# Mutations in an antibody Fv modelled against the antitoxin YefM

The target was YefM, a type II toxin-antitoxin system antitoxin from Corynebacterium camporealensis: MRTFTLAEASQTDLSDLVSYSEAGEVIALTRNGSTVAEIVPAAEMAQLRRTCKLLHDATLTLGRMATDSGARTELDDVITSLGLNRNELEAELNDELAER

The starting binder was an antibody Fv: VH: QVQLPESGPRLVKPSETLSLTCSVSGESVSNPGLAWTWIRQHPGKGLEWIGNIYSNGLTSYSPSLKTRLTISIDTSKNQFYLRLNSATAADTAVYYCAREIRIQEGPLSRFYIMDVWGQGTTVTVSS VL: DIVMTQSPLSLPVTPGEPASISCRSSQSLLDTYGYNVLDWYLQKPGQSPQLLIYLASNRASGVPDRFSGSGSGTYFTLKISRVEAEDVGVYYCMQHLFEYDTFGQGTKVEIK

Computed backbone of the complex, before any changes:
């Protein structure tokens, strides 16, 4: 990450700020020592958006399981719709817990 | 194994251009997530950051040297260069090149660290 | 300008004893996500610098666990729990949060 004041950023070519982002730097823009904006890679932002949507959908599914007599079936439907396998997910979780 | 030998003239006359080459082996200078850095050390003094060039060609320069400084990269030769115009005796130093590698500490948290250094080359600016 | 100030500038040590070096930044090195963007380097006699600690507290590959970094914001410390003869040299802190990087003046560690 690199930090620029708004004055420094305004004296920097926009193409250079974009080039920092393409190099994988995150650019923080500051006003009075506080970060007020950031320049981030578009692909990384898209991945963050996809991850947030996945977590939101999974949370809704778990919530329905807690309030519904069919909760197990609904979780299996979500797992299948994401192209995943319940047994493989449980095995991965068990392996991660064992690595602790 | 990555190696970064520095090379160039050991003696530079005042007002001439100080020019150095860093020859990179064991890795391509164009690999993404890398940057290439020049540092110098004046006699009996500490380290001074000069500037760097990212694998995409973007440069960052020390404010005190920016008006005289050019850092460039040649991917076909796998080298990067330092040019410092209008040399003075104050530019007498050992010059190091270094590799910066990008590390990821989390989402939106990436940093470049200088993990490999060259052996250094002494440049004297004198009549 | 971002000024990095090290203390002490010279540190005579006895092998087997602890050592501590401080680094102060003229501005906070704490980024928005809670990372301190400060590294430590060692230059052994007659050698190039080598990375010891990155992001204030992480040891670089191959660095012995007797080296530790701590601190946040404007004040940072490098500690050697038990100094060995091979630890002599000049230690530098460096910030890389801002538009350009800045080294401290260096701390020379030498055997008494």
């Amino acid at each position: 990450m690199r930090t620029f004041t708004l004055a420094e950023a305004s004296q920097t070519d926009l193409s250079d700020l974009v080039s920092y982002s393409e190099a994988g730097e995150v650019i923080a823009l500051t006003r009075n020592g506080s970060t007020v904006a950031e320049i981030v890679p578009a692909a990384e932002m898209a991945q963050l958006r996809r991850t947030c949507k996945l977590l939101h959908d999974a949370t809704l599914t778990l919530g329905r399981m807690a309030t519904d007599s069919g909760a197990r079936t609904e979780l299996d439907d979500v797992i299948t719709s994401l192209g995943l396998n319940r047994n493989e997910l449980e095995a991965e979780l068990n392996d991660e817990l064992a690595e602790r | 194994q990555v190696q970064l030998p520095e090379s160039g003239p050991r003696l530079v006359k005042p007002s001439e251009t100080l020019s150095l080459t860093c020859s990179v082996s064991g890795e391509s200078v164009s690999n993404p997530g890398l940057a290439w850095t020049w540092i110098r050390q004046h006699p009996g003094k500490g380290l001074e950051w000069i500037g760097n060039i990212y694998s995409n060609g973007l440069t960052s320069y020390s404010p005190s040297l920016k008006t005289r400084l050019t850092i460039s990269i040649d991917t076909s030769k796998n080298q990067f260069y330092l040019r410092l115009n209008s040399a003075t005796a104050a530019d007498t130093a050992v010059y190091y090149c270094a590799r910066e590698i990008r590390i990821q500490e989390g989402p939106l948290s990436r940093f470049y660290i200088m993990d490999v250094w060259g052996q250094g080359t002494t440049v004297t600016v004198s009549s | 300008d971002i000024v990095m100030t090290q203390s002490p500038l010279s540190l005579p040590v006895t092998p087997g004893e602890p050592a501590s070096i401080s680094c102060r930044s003229s501005q906070s090195l704490l980024d928005t996500y809670g990372y301190n963007v400060l590294d430590w380097y060692l230059q052994k006699p007659g050698q190039s610098p080598q990375l010891l600690i990155y992001l204030a507290s992480n040891r670089a590959s191959g660095v012995p666990d007797r080296f530790s970094g701590s601190g946040s914001g404007t004040y940072f410390t490098l500690k050697i729990s038990r100094v060995e003869a091979e630890d002599v040299g000049v230690y530098y802190c460096m910030q890389h949060l801002f538009e350009y990087d800045t080294f401290g003046q260096g701390t020379k560690v030498e055997i008494k």

The site combined the target's N-terminal strand (M1 to F4), a helix and loop running from S19 to E25, and a surface where V26 and V40 lay near E38 and E44. Binder residues carry H: or L: for the heavy or light chain and are numbered sequentially along each, while target residues have no prefix. All structures and outcomes were computed rather than measured, and real binding may differ. Each variant was compared with the parent sequence, the best design up to that point.

## H:L108→Q and H:F111→T

In CDR-H3, H:L108 packed against V26, V40, E44 and L48, while H:F111 grazed M1. With glutamine and threonine in their places, predicted affinity was lowered. No reliable pose emerged, and either loss of hydrophobic bulk could have been responsible.

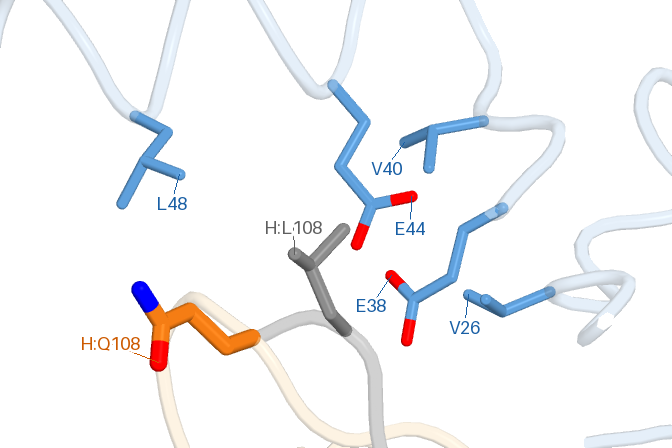
H:L108→Q near V26, E38, V40, E44 and L48, with the old side chain gray, the new one orange and target residues blue. Each close-up shows one of several predicted models, with close polar atoms joined by dashes; a bond that most other predictions lack is treated as absent in the text.

## H:E100→I and H:P107→I

H:E100 had no steady target contact, and H:P107 only brushed E44 and L48. Modelled binding of the double isoleucine variant was impaired. Its placement was uncertain, and such sparse contacts did not explain the loss.

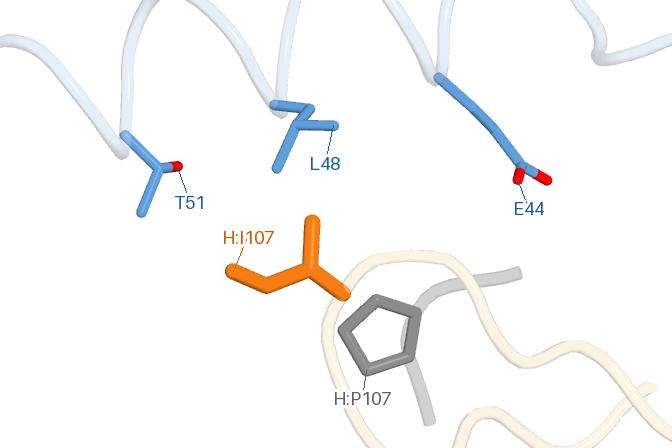
H:P107→I beside E44, L48 and T51.

## H:L108→R and L:E99→R

H:L108 lay on V26, V40, E44 and L48, and L:E99, in CDR-L3, packed on F4 close to the like-charged E8. With arginine at both positions, predicted binding moved upward, and this variant became the parent sequence. H:R108 still packed on V26, V40 and E44, formed salt bridges with E38 and E44, and hydrogen-bonded to the I39 backbone. L:R99 kept F4 and paired with E8. Both mutations plausibly suited the acidic surface, although their shares could not be separated.

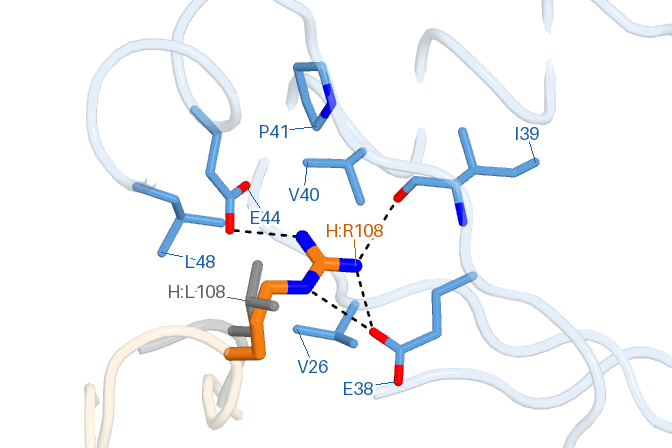
H:L108→R among V26, E38, I39, V40, E44 and L48.

## H:R110→K

H:R110 hydrogen-bonded to the backbones of M1 and G24, packed on V26 and formed a salt bridge with E44. After mutation to lysine, the expected affinity was lower. The salt bridge survived, but both hydrogen bonds disappeared, as did that between H:R108 and I39. Charge alone seemed insufficient without arginine's branched hydrogen-bonding group.

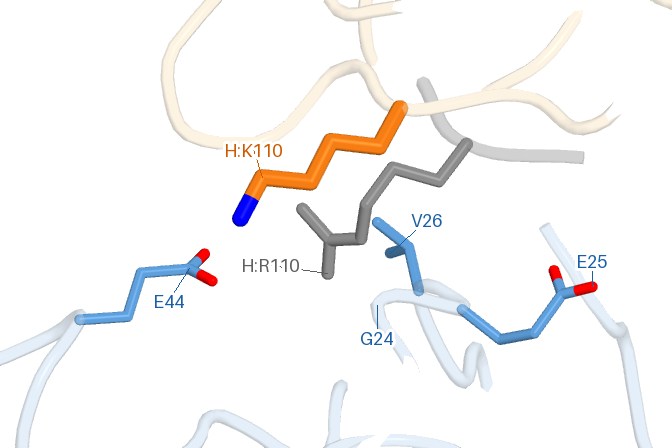
H:R110→K beside G24, E25, V26 and E44.

## H:Y54→N and H:Y112→N

H:Y54, in CDR-H2, packed on Y20, A23 and E25 and hydrogen-bonded to R2 and E25. H:Y112 rested on E25 and bonded to the A23 backbone. With two asparagines, the binder was predicted to grip far more loosely. It had no dependable pose, probably because the short amides could not replace the rings' packing.

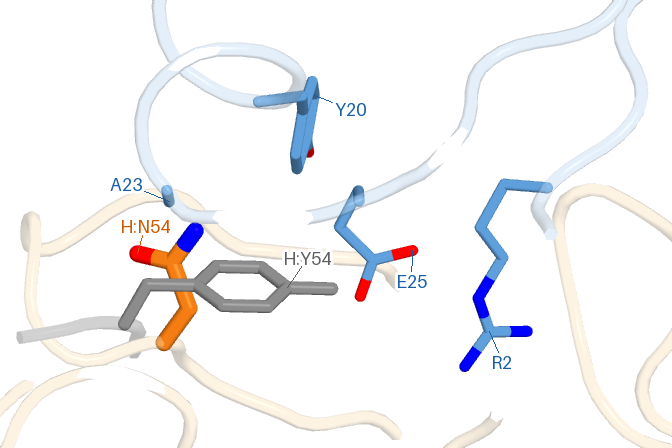
H:Y54→N near R2, Y20, A23 and E25.

## H:P107→M and L:R99→H

H:P107 skimmed E44 and L48, whereas L:R99 packed on F4 and formed a salt bridge with E8. The methionine and histidine variant engaged the target less tightly in the model. H:M107 scarcely reached L48, and H:R108 lost I39 and V40. L:H99 kept its packing and gained a backbone bond to T3, but held E8 through a hydrogen bond only. Losing the charge pair may have contributed.

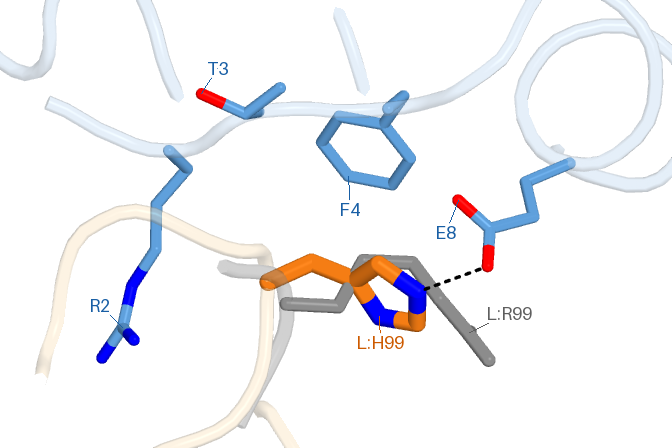
L:R99→H beside R2, T3, F4 and E8.

## H:R108→F

H:R108 combined packing on V26 and V40 with bonds to E38, I39 and E44. Phenylalanine lowered the predicted affinity. The ring packed on V40, M45 and L48 but made no polar contacts. This single mutation suggested that hydrophobic packing could not compensate for arginine's salt bridges and hydrogen bond.

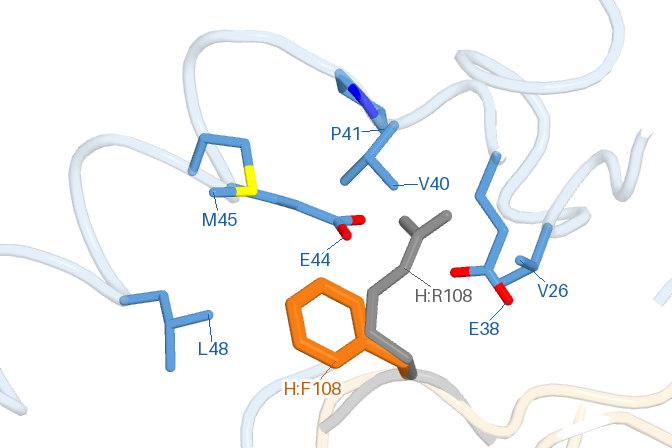
H:R108→F among V26, E38, V40, E44, M45 and L48.

## H:R108→I and L:R99→V

These arginines formed salt bridges, H:R108 with E38 and E44 and L:R99 with E8. With isoleucine and valine, modelled binding was severely impaired. No credible pose remained, consistent with the removal of charge pairing at two separate patches.

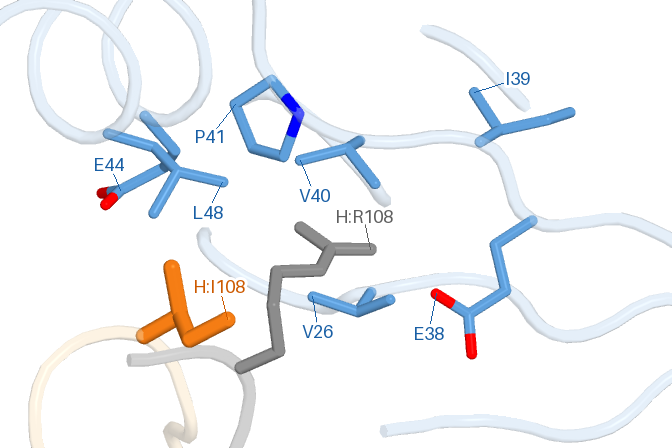
H:R108→I near V26, E38, I39, V40 and E44.

## H:R110→M and L:Y100→Q

H:R110 linked M1, G24, V26 and E44, while L:Y100 made glancing contact with R2. On mutation to methionine and glutamine, predicted binding moved sharply downward, leaving no settled pose. Methionine's inability to form a salt bridge was a likely cause, though the tyrosine may also have mattered.

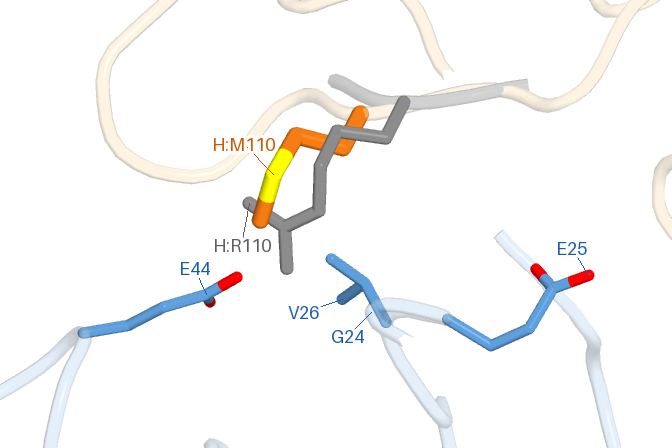
H:R110→M near G24, E25, V26 and E44.

## H:R108→K and L:Y33→E

H:R108 paired with E38 and E44, and L:Y33, in CDR-L1, packed on M1 and hydrogen-bonded to E38. After the change to lysine and glutamate, the expected affinity was lower. The variant could not be placed reliably. A new carboxylate near E38 may have been repelled, so lysine itself could not be judged.

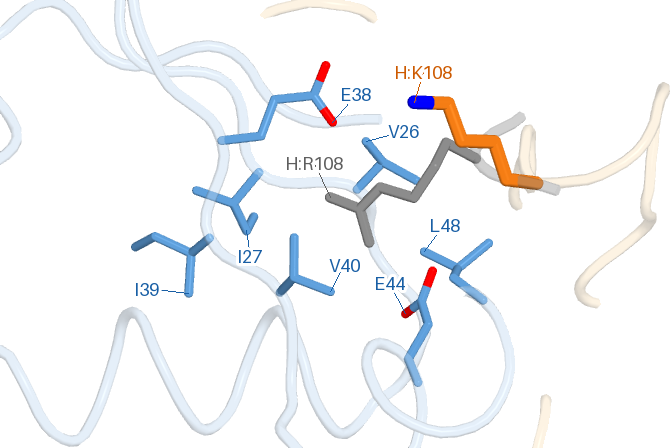
H:R108→K, laid onto the parent's pose, near V26, E38, I39, V40 and E44.

## H:N52→R

H:N52, in CDR-H2, made only marginal contact with R2. With arginine there, the binder was predicted to grip more tightly, and the mutation was carried forward. The contacts did not explain the gain: H:R52 sat near the like-charged R2, and hydrogen bonds from H:Y54 to R2 and from the H:T59 backbone to Y20 were lost.

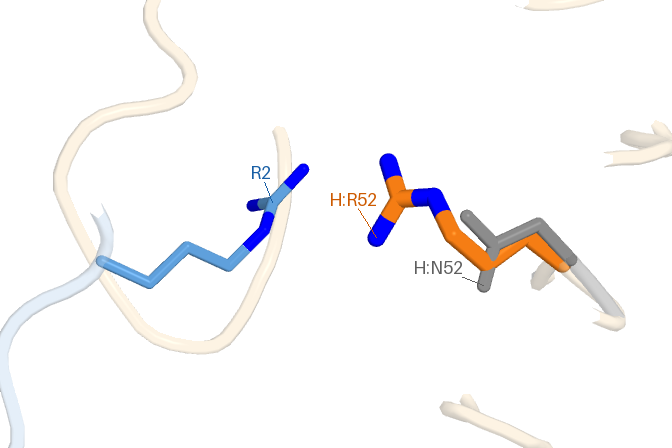
H:N52→R beside R2.

## H:R110→H and L:F98→W

H:R110 held M1, G24, V26 and E44, and L:F98 bonded to R2 through its backbone. The histidine and tryptophan variant engaged the target far less tightly in the model. L:W98 kept its bond and packed on T3, but H:H110 retained only the M1 backbone bond, and H:R108 lost I39 and E44. The loss of both salt bridges to E44 offered a likely explanation.

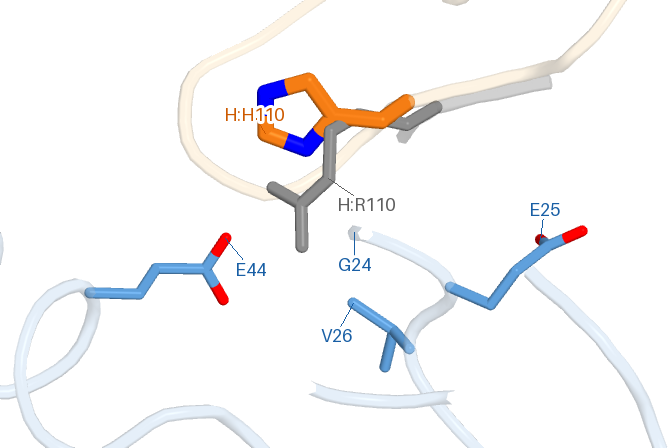
H:R110→H near G24, E25, V26 and E44.

## H:Y54→Q

H:Y54 packed on Y20, A23 and E25 and hydrogen-bonded to E25. Glutamine greatly lowered the predicted affinity, and no trustworthy pose was found. Since glutamine can also hydrogen-bond, the tyrosine's size and shape appeared important.

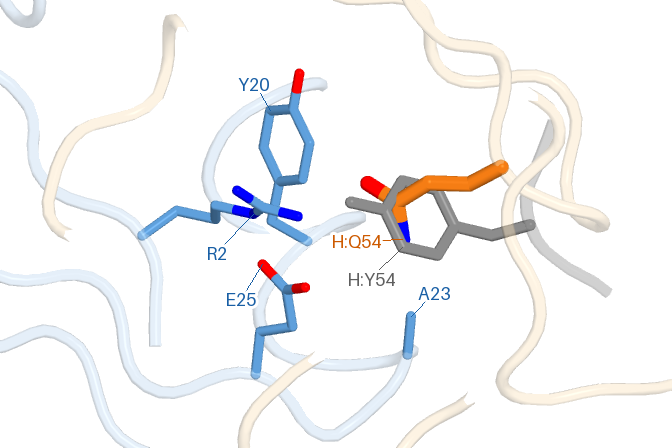
H:Y54→Q near R2, Y20, A23 and E25.

## H:L58→G and H:S109→T

H:L58 lay against D16, S19 and Y20, while H:S109 grazed V26. With glycine and threonine, modelled binding was heavily impaired and the pose was unresolved. Glycine may have removed packing or loosened CDR-H2, or the branched threonine may have disturbed CDR-H3.

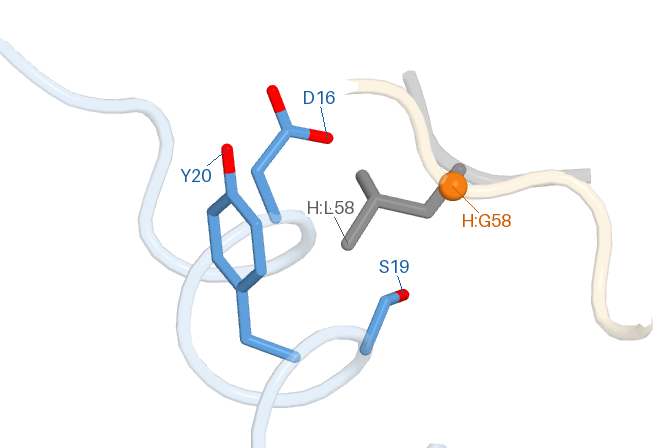
H:L58→G, laid onto the parent's pose, near D16, S19 and Y20.

## H:Y54→H and H:R108→N

H:Y54 covered Y20, A23 and E25, and H:R108 bridged E38 and E44. With histidine and asparagine, predicted binding moved steeply downward. No convincing pose was obtained. Both replacements were shorter and asparagine was uncharged, so either patch could have given way.

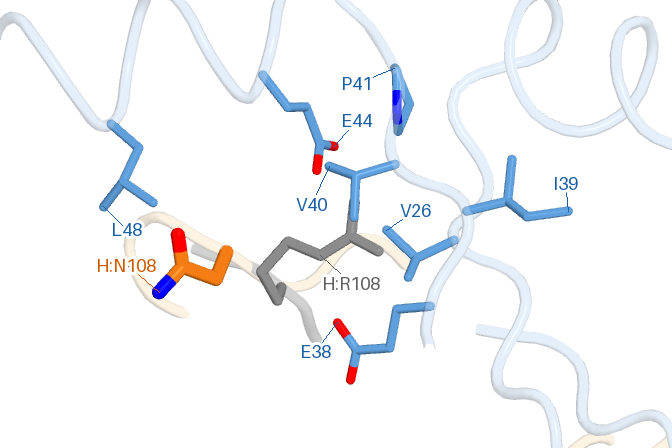
H:R108→N near V26, E38, I39, V40 and E44.

## H:F111→S

H:F111 had only a fleeting contact with M1. After mutation to serine, the expected affinity was much lower, with no stable placement. So small a contact could not account for this, and the ring may instead have supported CDR-H3.

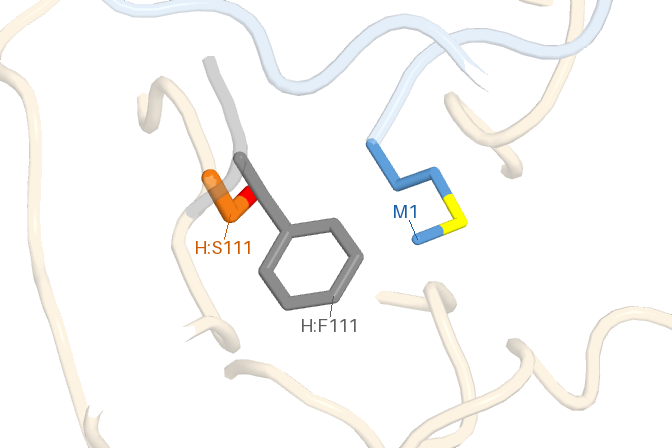
H:F111→S near M1.

## H:F111→L

The same phenylalanine, at the edge of M1, was replaced by leucine. The binder was predicted to grip far more loosely and again lacked a reliable pose. Hydrophobicity alone appeared inadequate, pointing to a structural role for the ring.

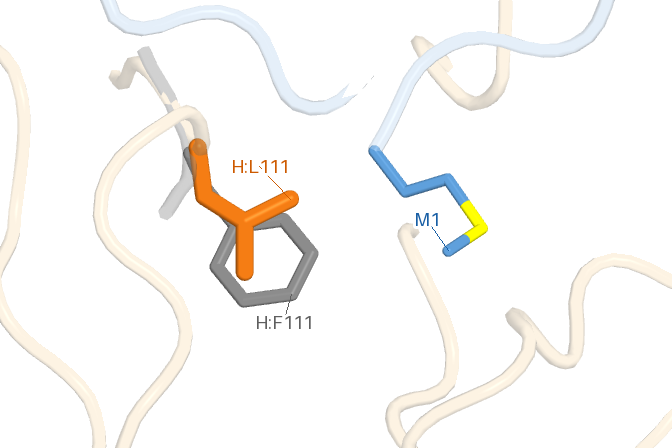
H:F111→L, laid onto the parent's pose, near M1.

## H:L58→A and H:Y112→F

H:L58 packed on D16, S19 and Y20, and H:Y112 lay on E25 while bonding to the A23 backbone. The alanine and phenylalanine variant engaged the target more tightly in the model, and both mutations were retained. H:A58 kept S19 and Y20, and H:F112 gave up the hydrogen bond but packed on G24 and E25. H:N56 gained packing on A23, and H:T59 regained its bond to Y20. The smaller side chains may have allowed closer seating, though neither was tested alone.

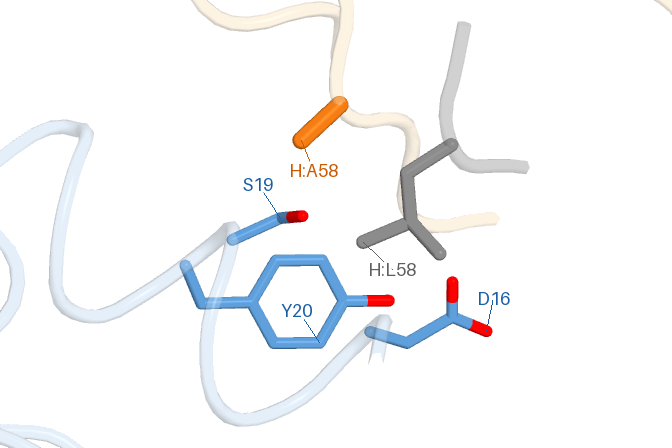
H:L58→A beside D16, S19 and Y20.

## The resulting design

The best design overall carried H:N52→R, H:L58→A, H:L108→R, H:Y112→F and L:E99→R. It was predicted to bind far better than the starting Fv, with a confidently modelled interface.

Its sequence was: VH: QVQLPESGPRLVKPSETLSLTCSVSGESVSNPGLAWTWIRQHPGKGLEWIGRIYSNGATSYSPSLKTRLTISIDTSKNQFYLRLNSATAADTAVYYCAREIRIQEGPRSRFFIMDVWGQGTTVTVSS VL: DIVMTQSPLSLPVTPGEPASISCRSSQSLLDTYGYNVLDWYLQKPGQSPQLLIYLASNRASGVPDRFSGSGSGTYFTLKISRVEAEDVGVYYCMQHLFRYDTFGQGTKVEIK

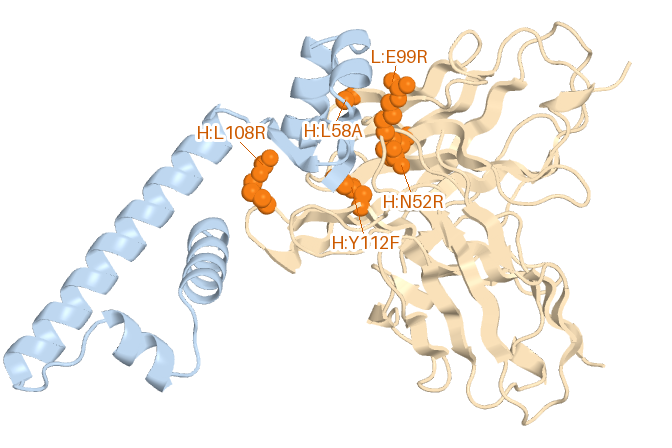
The final complex, with the target pale blue, the binder pale orange and side chains differing from the start as orange spheres.

## What the target asked of a binder

The predictions favored arginines facing the target's glutamates: H:R108 at E38 and E44, H:R110 at E44 and the G24 backbone, and, on less direct evidence, L:R99 at E8. Around Y20 to E25, they favored tyrosine at H:54, with an aromatic ring at H:112 and alanine at H:58, the latter two supported only as a pair. The N-terminal strand was held by backbone bonds from H:R110, L:L97 and L:F98, a salt bridge from L:D101 to R2, and L:Y33 packing on M1. Phenylalanine at H:111 and arginine at H:52 were preferred for reasons their contacts did not reveal.

The predictions disfavored hydrophobic replacements for the salt-bridging arginines, lysine at H:110, and smaller side chains at H:54 or H:111. Glycine at H:58 and glutamate at L:33 also warranted caution, although each was seen only alongside another mutation.